Binder edits against a NIPSNAP family protein from Dickeya

The target, a Dickeya NIPSNAP family protein or one domain of it: MMSVFQLRTYTLKTAAAASQYAEIWYRHIESLKLFHIATHGVFRPQENDRQVVALVSYADGVDIQATTLAYMSSDAFHADMAGFEMAMIENVEETQLVALPASPLQ

The starting design, a 74-residue minibinder: QRPFKPPKKVEKLSEDRFRVIIETPKGLEIPVNVKFIGEDKVLILLIGLKLEPEAPREQSTPERVSEIVDEALN

This is the structural model for those sequences.
Amino acid sequence: MMSVFQLRTYTLKTAAAASQYAEIWYRHIESLKLFHIATHGVFRPQENDRQVVALVSYADGVDIQATTLAYMSSDAFHADMAGFEMAMIENVEETQLVALPASPLQ
Amino acid sequence: QRPFKPPKKVEKLSEDRFRVIIETPKGLEIPVNVKFIGEDKVLILLIGLKLEPEAPREQSTPERVSEIVDEALN
Repeated sequence: MMSVFQLRTYTLKTAAAASQYAEIWYRHIESLKLFHIATHGVFRPQENDRQVVALVSYADGVDIQATTLAYMSSDAFHADMAGFEMAMIENVEETQLVALPASPLQ
Repeated sequence: QRPFKPPKKVEKLSEDRFRVIIETPKGLEIPVNVKFIGEDKVLILLIGLKLEPEAPREQSTPERVSEIVDEALN
């Protein structure tokens, strides 16, 4: 049984938007739990003030596409995004990862 | 029953790239980037999700892109 991890790098159009989006992630940590998505870390890159980085995971066997679409159309996600212009998210890079056997995160 | 309403707006950025605005049931607008790749694949980038449905290159038009996105997301 293996969780699937996803490293997401969000690039925002401005540094102010990145700071604003970083604060939204405090709400995302809790709302993602409703969809059984665990947050393992949320970070700001030291060399790029327009980015927010998040590491999340899904339980083994979860339909990631269906779960993500359900989350993004949910009332909880809508509430998280209140007052934020989503067009300020310029780009999202993602990498799906599987934990190595000795990895502290499983 | 539908996670998203039909696409609200389609903007053609180039011969093979589009920006589509979709909407949640409560009216949150979400930007989606669309890029046709080769002859038979479309890359759809939604925040936190990458979709790669098959679509003929001939469907690189605003009307067909709107339908492709609606089908892929719903």

The site is largely helical. It includes the target's nonpolar Leu69, Met72, Phe77, Met81 and Met86 and polar Gln65, Ser73, Asp75 and His78, then continues through Ile89 in a loop to a strand holding Val92 to Glu94. The binder meets it with strands and loops.

Every structure and binding outcome here is computed, and none is measured. Each variant makes one edit to the running best binder, which at first is the starting design.

1. Is tryptophan in place of Pro31 an upgrade over the running best for binding? No, it is a predicted downgrade. Pro31, on the binder's third strand, rests against target Met86. The variant has no reliably modelled pose, so its contacts are unknown. The large indole ring may simply need more room than proline leaves.

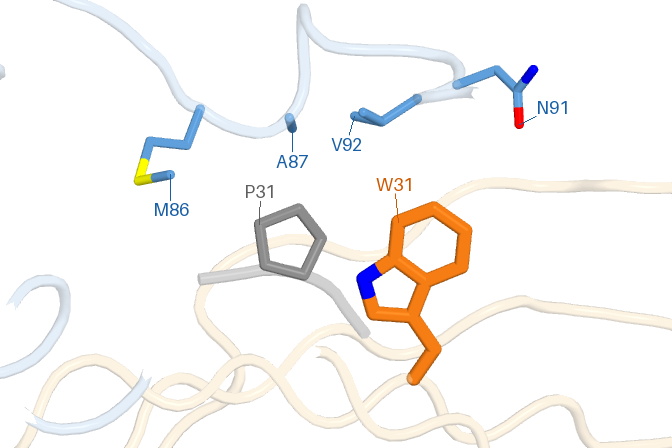
Tryptophan (orange) in place of binder Pro31 (gray), overlaid on the earlier pose, with target Met86, Ala87, Asn91 and Val92 in blue. Each close-up shows one of several predicted models, with close polar atoms joined by dashes; the text counts only contacts that most of the models share.

2. If the variant with glutamate in place of Phe4 were made, would it lose grip on the target? Yes, its grip is expected to loosen. From a binder loop, Phe4 lies against target Leu69, Met72 and Ser73. The variant cannot be placed with confidence, but a charged carboxylate is plausibly a poor partner for this mostly greasy patch.

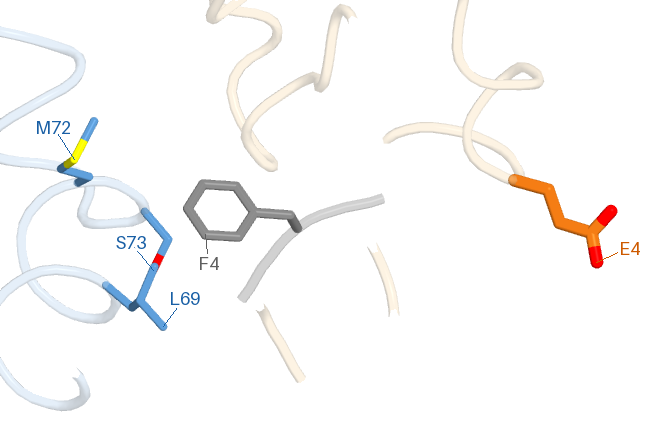
Glutamate in place of binder Phe4, overlaid on the earlier pose, with target Leu69, Met72 and Ser73.

3. Does arginine in place of Ile30 disrupt the binder's association with the target? Yes, the predicted association is disrupted. Ile30, on the third strand, touches target Met72 and Met86. No dependable pose emerges for arginine. One likely cost is bringing a charge between methionines that cannot replace the water it sheds.

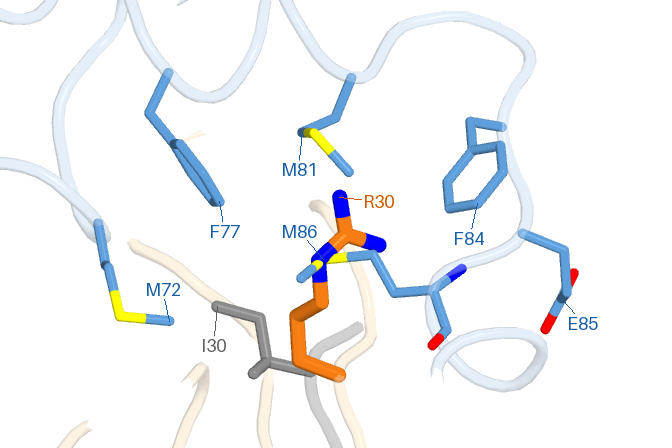
Arginine in place of binder Ile30, overlaid on the earlier pose, with target Met72, Phe77, Met81 and Met86.

4. Can you tell whether arginine in place of Lys50 damages the interface? Binding is predicted to hold, and the starting design remains the running best. Lys50, on the fifth strand, only grazes target Glu94. Keeping a positive charge at the margin probably changes little, though the variant's pose is too uncertain to confirm that.

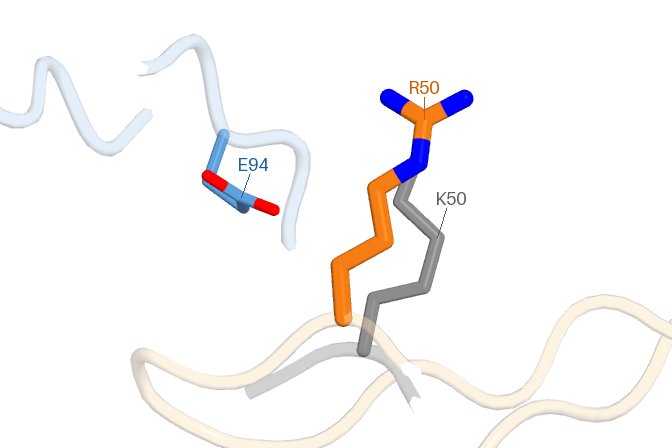
Arginine in place of binder Lys50, with target Glu94.

5. Should leucine in place of Ile47 be considered a gain-of-binding variant? Yes, it gains predicted binding and becomes the running best. In its loop, Ile47 contacts target Tyr10, Met72, Met86, Ile89 and Val92, whereas leucine keeps only Met72, Met86 and Ile89. Binder Thr24 also leaves target Ser73, and binder Ile30 leaves target Met72. These losses do not explain the gain. Perhaps a side chain that branches farther from the backbone sits more comfortably here.

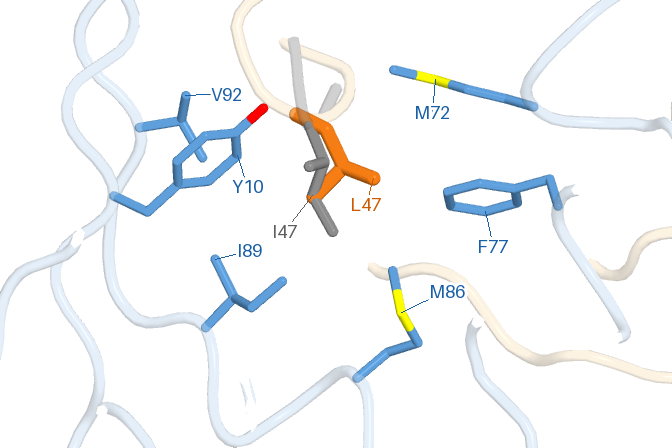
Leucine in place of binder Ile47, with target Tyr10, Met72, Met86, Ile89 and Val92.

6. A quick check on phenylalanine in place of Leu47: gain, loss or wash? A predicted wash, so leucine stays. The ring meets the same target residues, Met72, Met86 and Ile89, and binder Ile30 regains target Met72. The flexible methionines may adapt to either nonpolar shape, and neither residue has isoleucine's branch beside the backbone.

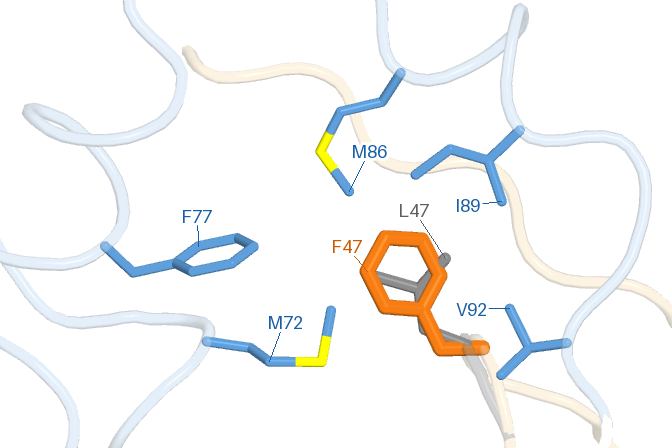
Phenylalanine in place of binder Leu47, with target Met72, Met86 and Ile89.

7. Is aspartate in place of Leu28 an upgrade over the running best? No, it is a sideways move in predicted binding and is not kept. Leu28, on the third strand, nestles against target Phe77, His78, Met81 and Met86. Aspartate retains His78 and Met86 and hydrogen-bonds to the histidine. Binder Arg19 gains hydrogen bonds to the target backbone at Ala87, Ile89 and Glu90, while binder Phe4, Leu47 and Leu49 each lose some packing. The polar gains may offset the nonpolar losses.

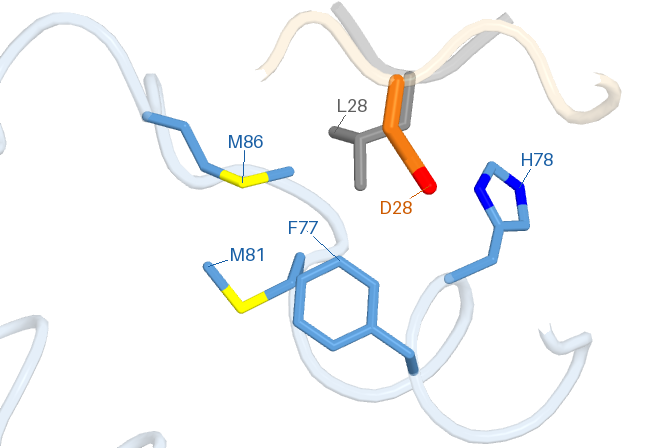
Aspartate in place of binder Leu28, with target Phe77, His78, Met81 and Met86.

8. Would a variant with arginine in place of Gly48 lose grip on the target? Yes, its predicted grip loosens greatly. This loop glycine just brushes target Val92 and Glu94, and the variant yields no trustworthy pose. Although arginine could in principle pair with Glu94, the loop may lack room for a side chain or need a backbone shape that favors glycine.

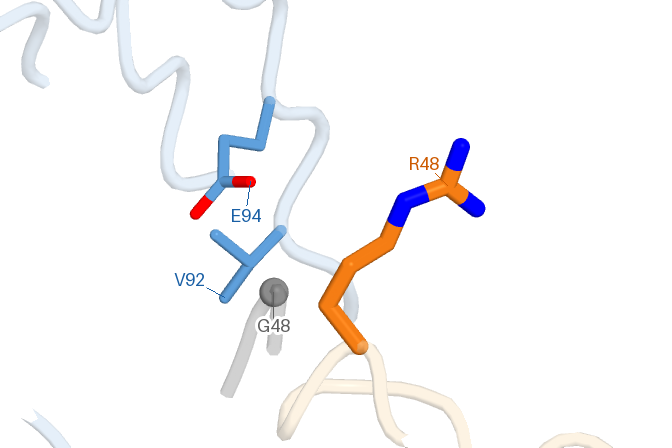
Arginine in place of binder Gly48, overlaid on the earlier pose, with target Val92 and Glu94.

9. Does isoleucine in place of Leu28 disrupt association with the target? Yes, the computed association is weaker. Leucine reaches target Phe77, His78, Met81 and Met86, but its isomer touches only His78. Shape seems to matter as well as greasiness: isoleucine gives up packing without the hydrogen bond that aspartate offers in exchange.

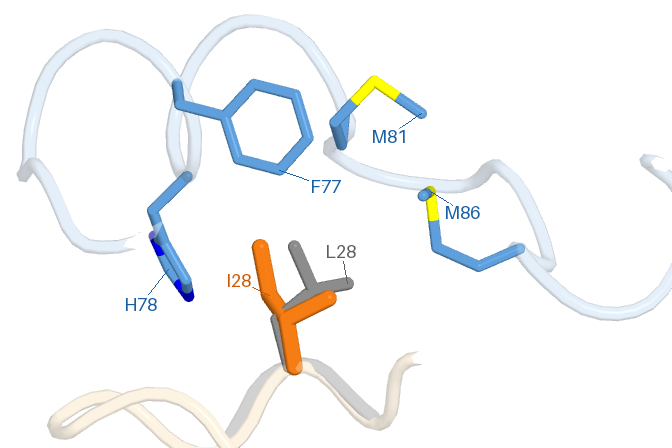
Isoleucine in place of binder Leu28, with target Phe77, His78, Met81 and Met86.

10. Can you tell whether asparagine in place of Leu45 damages the interface? It is predicted to benefit binding greatly, and it joins Leu47 in the running best. Leu45, on the fourth strand, has no consistent target contact, whereas asparagine hydrogen-bonds to the backbone of target Val92. A short amide suits the exposed backbone of a strand, which plausibly explains the gain. Binder Arg19 also bonds to the backbone of target Ala87, Ile89 and Glu90, but it does so in variant 7 without net benefit. Binder Phe4, Lys26 and Leu51 lose some packing.

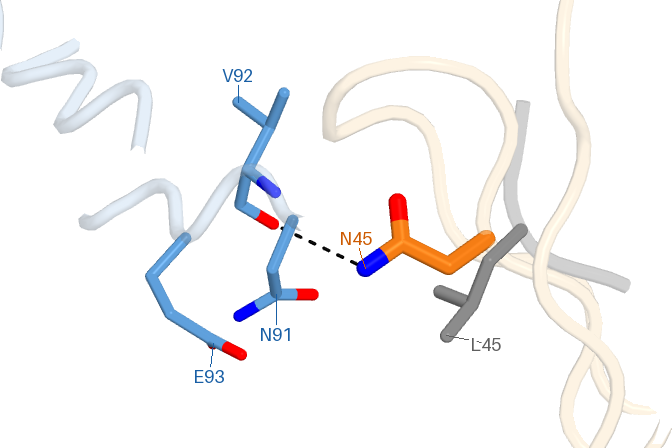
Asparagine in place of binder Leu45, with target Asn91, Val92 and Glu93.

11. Should phenylalanine in place of Pro3 count as a gain-of-binding variant? Yes, it gains modelled binding and is carried forward. The loop proline only skims target Ser73, while phenylalanine covers target Leu69 and Ala70, probably shielding more of the nonpolar helix face. Next door, binder Phe4 shifts from target Leu69 to Met72 and Ser73. Binder Thr24 regains target Ser73, and binder Arg19 loses its bonds to target Ala87 and Ile89.

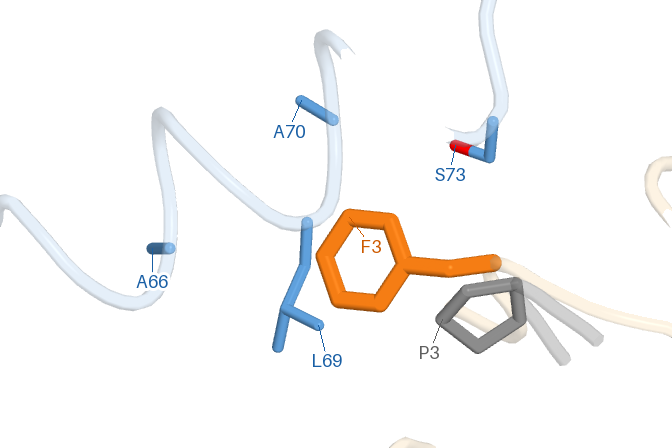
Phenylalanine in place of binder Pro3, with target Ala66, Leu69, Ala70 and Ser73.

12. Is phenylalanine in place of Glu29 an upgrade for binding? No, it is a computed downgrade. At this third-strand position, either side chain hardly reaches target Met86. Binder Phe4 picks up target Leu69 and binder Lys26 picks up target His78, so the contacts do not explain the loss. The ring may be left exposed to water, where glutamate is better suited.

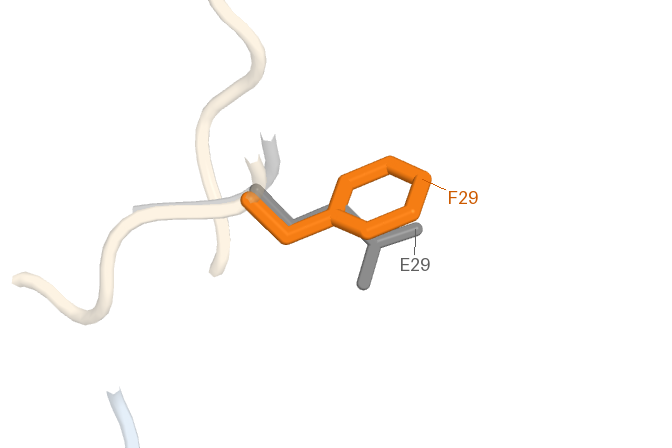
Phenylalanine in place of binder Glu29, with no target residue near enough to draw.

13. If the variant with tryptophan in place of Arg19 were made, would it lose grip? No, its predicted grip stays about the same, and arginine is retained. In the running best, Arg19 on the second strand makes only glancing contact with target Ala87, and tryptophan finds no lasting partner. This suggests that the position contributes little, despite the hydrogen bonds it sometimes forms.

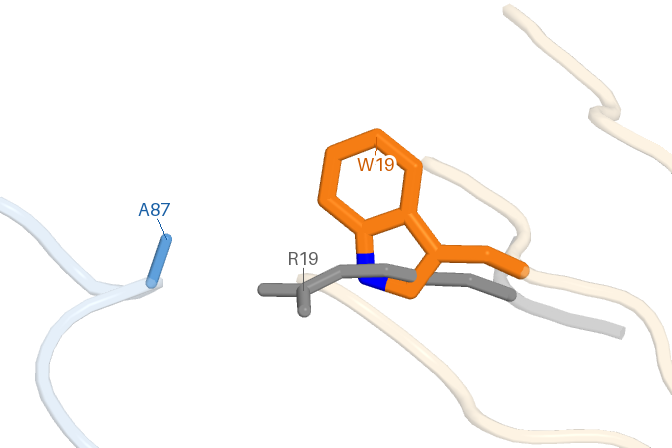
Tryptophan in place of binder Arg19, with target Ala87.

14. Does tyrosine in place of Phe4 disrupt association? Yes, the predicted association is severely disrupted. Tyrosine keeps phenylalanine's contacts with target Met72 and Ser73, touches target Leu69 and hydrogen-bonds to its backbone. Binder Arg19 regains its backbone bonds, but binder Pro25 leaves target Ser73 and binder Leu47 leaves target Met86. The contacts do not account for so large a loss. Accommodating the hydroxyl may displace the binder, and, as with glutamate, polarity seems unwelcome here.

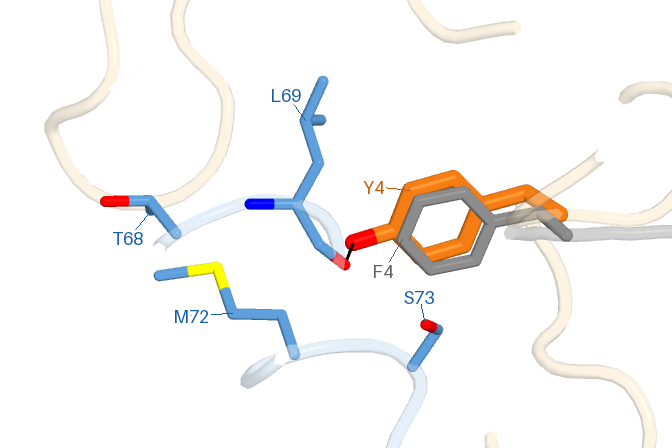
Tyrosine in place of binder Phe4, with target Thr68, Leu69, Met72 and Ser73.

15. Can you tell whether leucine in place of Phe3 damages the interface? Yes, binding is expected to suffer. Leucine keeps target Leu69 but trades Ala70 for Ser73, which binder Thr24 and Pro25 both stop touching. The backbone bonds of binder Arg19 return without rescuing the variant. A broad, flat ring probably covers this part of the helix better than a smaller, branched side chain.

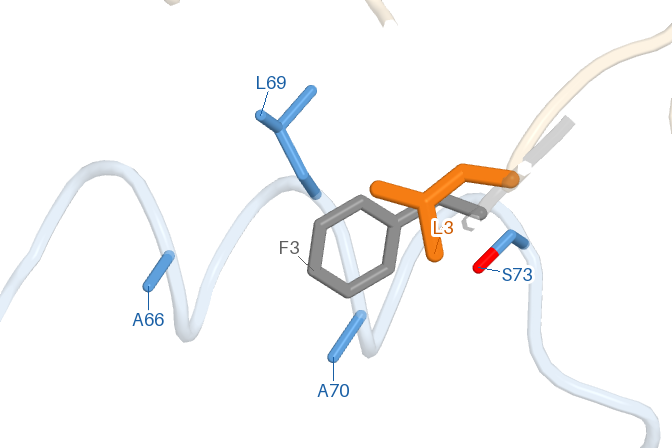
Leucine in place of binder Phe3, with target Ala66, Leu69, Ala70 and Ser73.

16. Should glutamate in place of Phe3 be considered a gain-of-binding variant? No, it loses predicted binding. Glutamate hydrogen-bonds to target Ser73 but abandons Leu69 and Ala70. Binder Phe4 slips from target Met72 and Ser73 back to Leu69, and binder Thr24 loses target Ser73. Even with binder Arg19 bonding to target Ala87 and Ile89, polar contacts apparently cannot repay the loss of the ring.

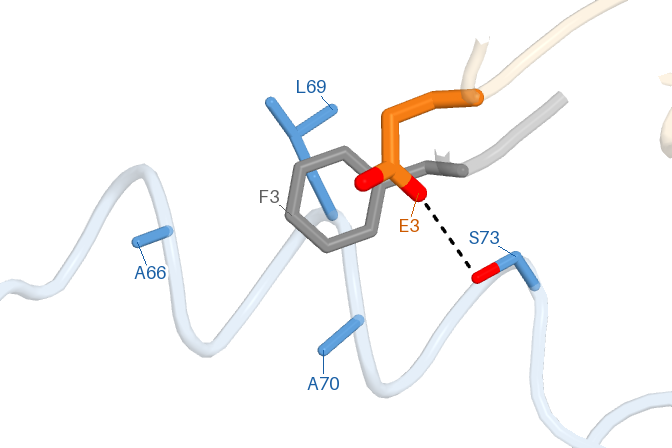
Glutamate in place of binder Phe3, with target Ala66, Leu69, Ala70 and Ser73.

17. A quick check on tyrosine in place of Leu28: gain, loss or wash? A predicted loss. In the running best, leucine lies against target Phe77, His78 and Met81, and tyrosine holds only His78. Binder Pro25 also parts from target Ser73, and binder Leu47 from target Ile89. The ring may be too long to fit, and like isoleucine it sheds packing with no compensating hydrogen bond.

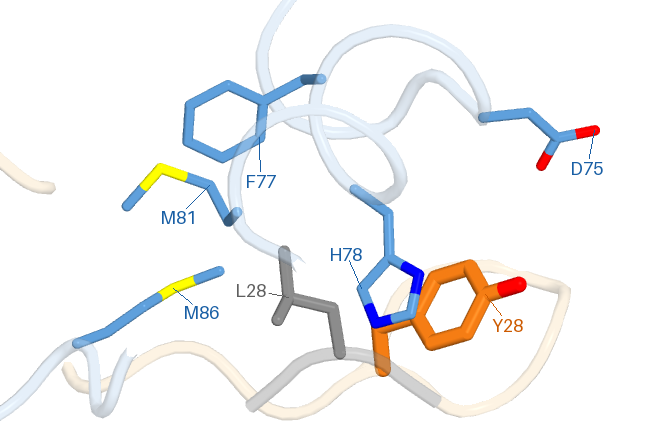
Tyrosine in place of binder Leu28, with target Asp75, Phe77, His78, Met81 and Met86.

18. Is tyrosine in place of Thr24 an upgrade over the running best? No, it is a large downgrade in predicted binding. Thr24, on the second strand, touches target Ser73. Tyrosine adds target Met72 and His78 and a hydrogen bond to the Ser73 backbone, and binder Arg19 recovers its backbone bonds. However, binder Phe3 loses target Ala70, and binder Phe4 loses target Met72 and Ser73. The bulky ring seems to win its contacts by crowding out more valuable ones.

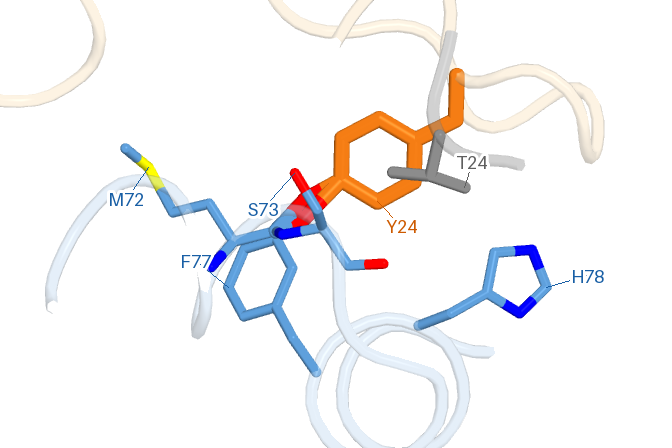
Tyrosine in place of binder Thr24, with target Met72, Ser73, Phe77 and His78.

The best design overall carries phenylalanine in place of Pro3, asparagine in place of Leu45 and leucine in place of Ile47. It is predicted to bind far better than the start, and its interface is modelled with confidence.

Its sequence: QRFFKPPKKVEKLSEDRFRVIIETPKGLEIPVNVKFIGEDKVLINLLGLKLEPEAPREQSTPERVSEIVDEALN

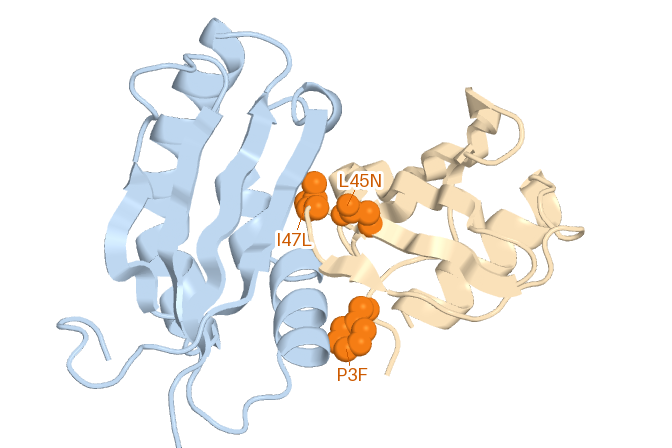
The whole final complex, with the target pale blue, the binder pale orange and side chains that differ from the start as orange spheres.

For this target, the predictions favor well-fitted nonpolar side chains over the helices and a polar partner for the strand. Binder Phe3 covers target Leu69 and Ala70, and binder Phe4 covers target Met72 and Ser73. At binder position 47, leucine or phenylalanine suits target Met72, Met86 and Ile89. At position 28, leucine fits target Phe77, His78 and Met81, though aspartate bonded to His78 does about as well. The largest predicted gain comes from asparagine at position 45, which bonds to the backbone of target Val92.

Around these, the best design keeps binder Ile30 and Pro31 against target Met86, binder Leu46 against target Met72, binder Leu49 and Leu51 against target Gln65, and a salt bridge from binder Lys26 to target Asp75. Binder positions 19 and 50 appear to tolerate the edits tried.

On the binder, the predictions disfavor glutamate at 3 or 4, arginine at 30, leucine at 3, isoleucine at 28 or 47, and large rings at 28, 29 or 31. They weigh most heavily against tyrosine at 4 or 24 and arginine in place of Gly48. Added contacts alone are a poor guide, so judge each edit also by the packing its neighbors keep.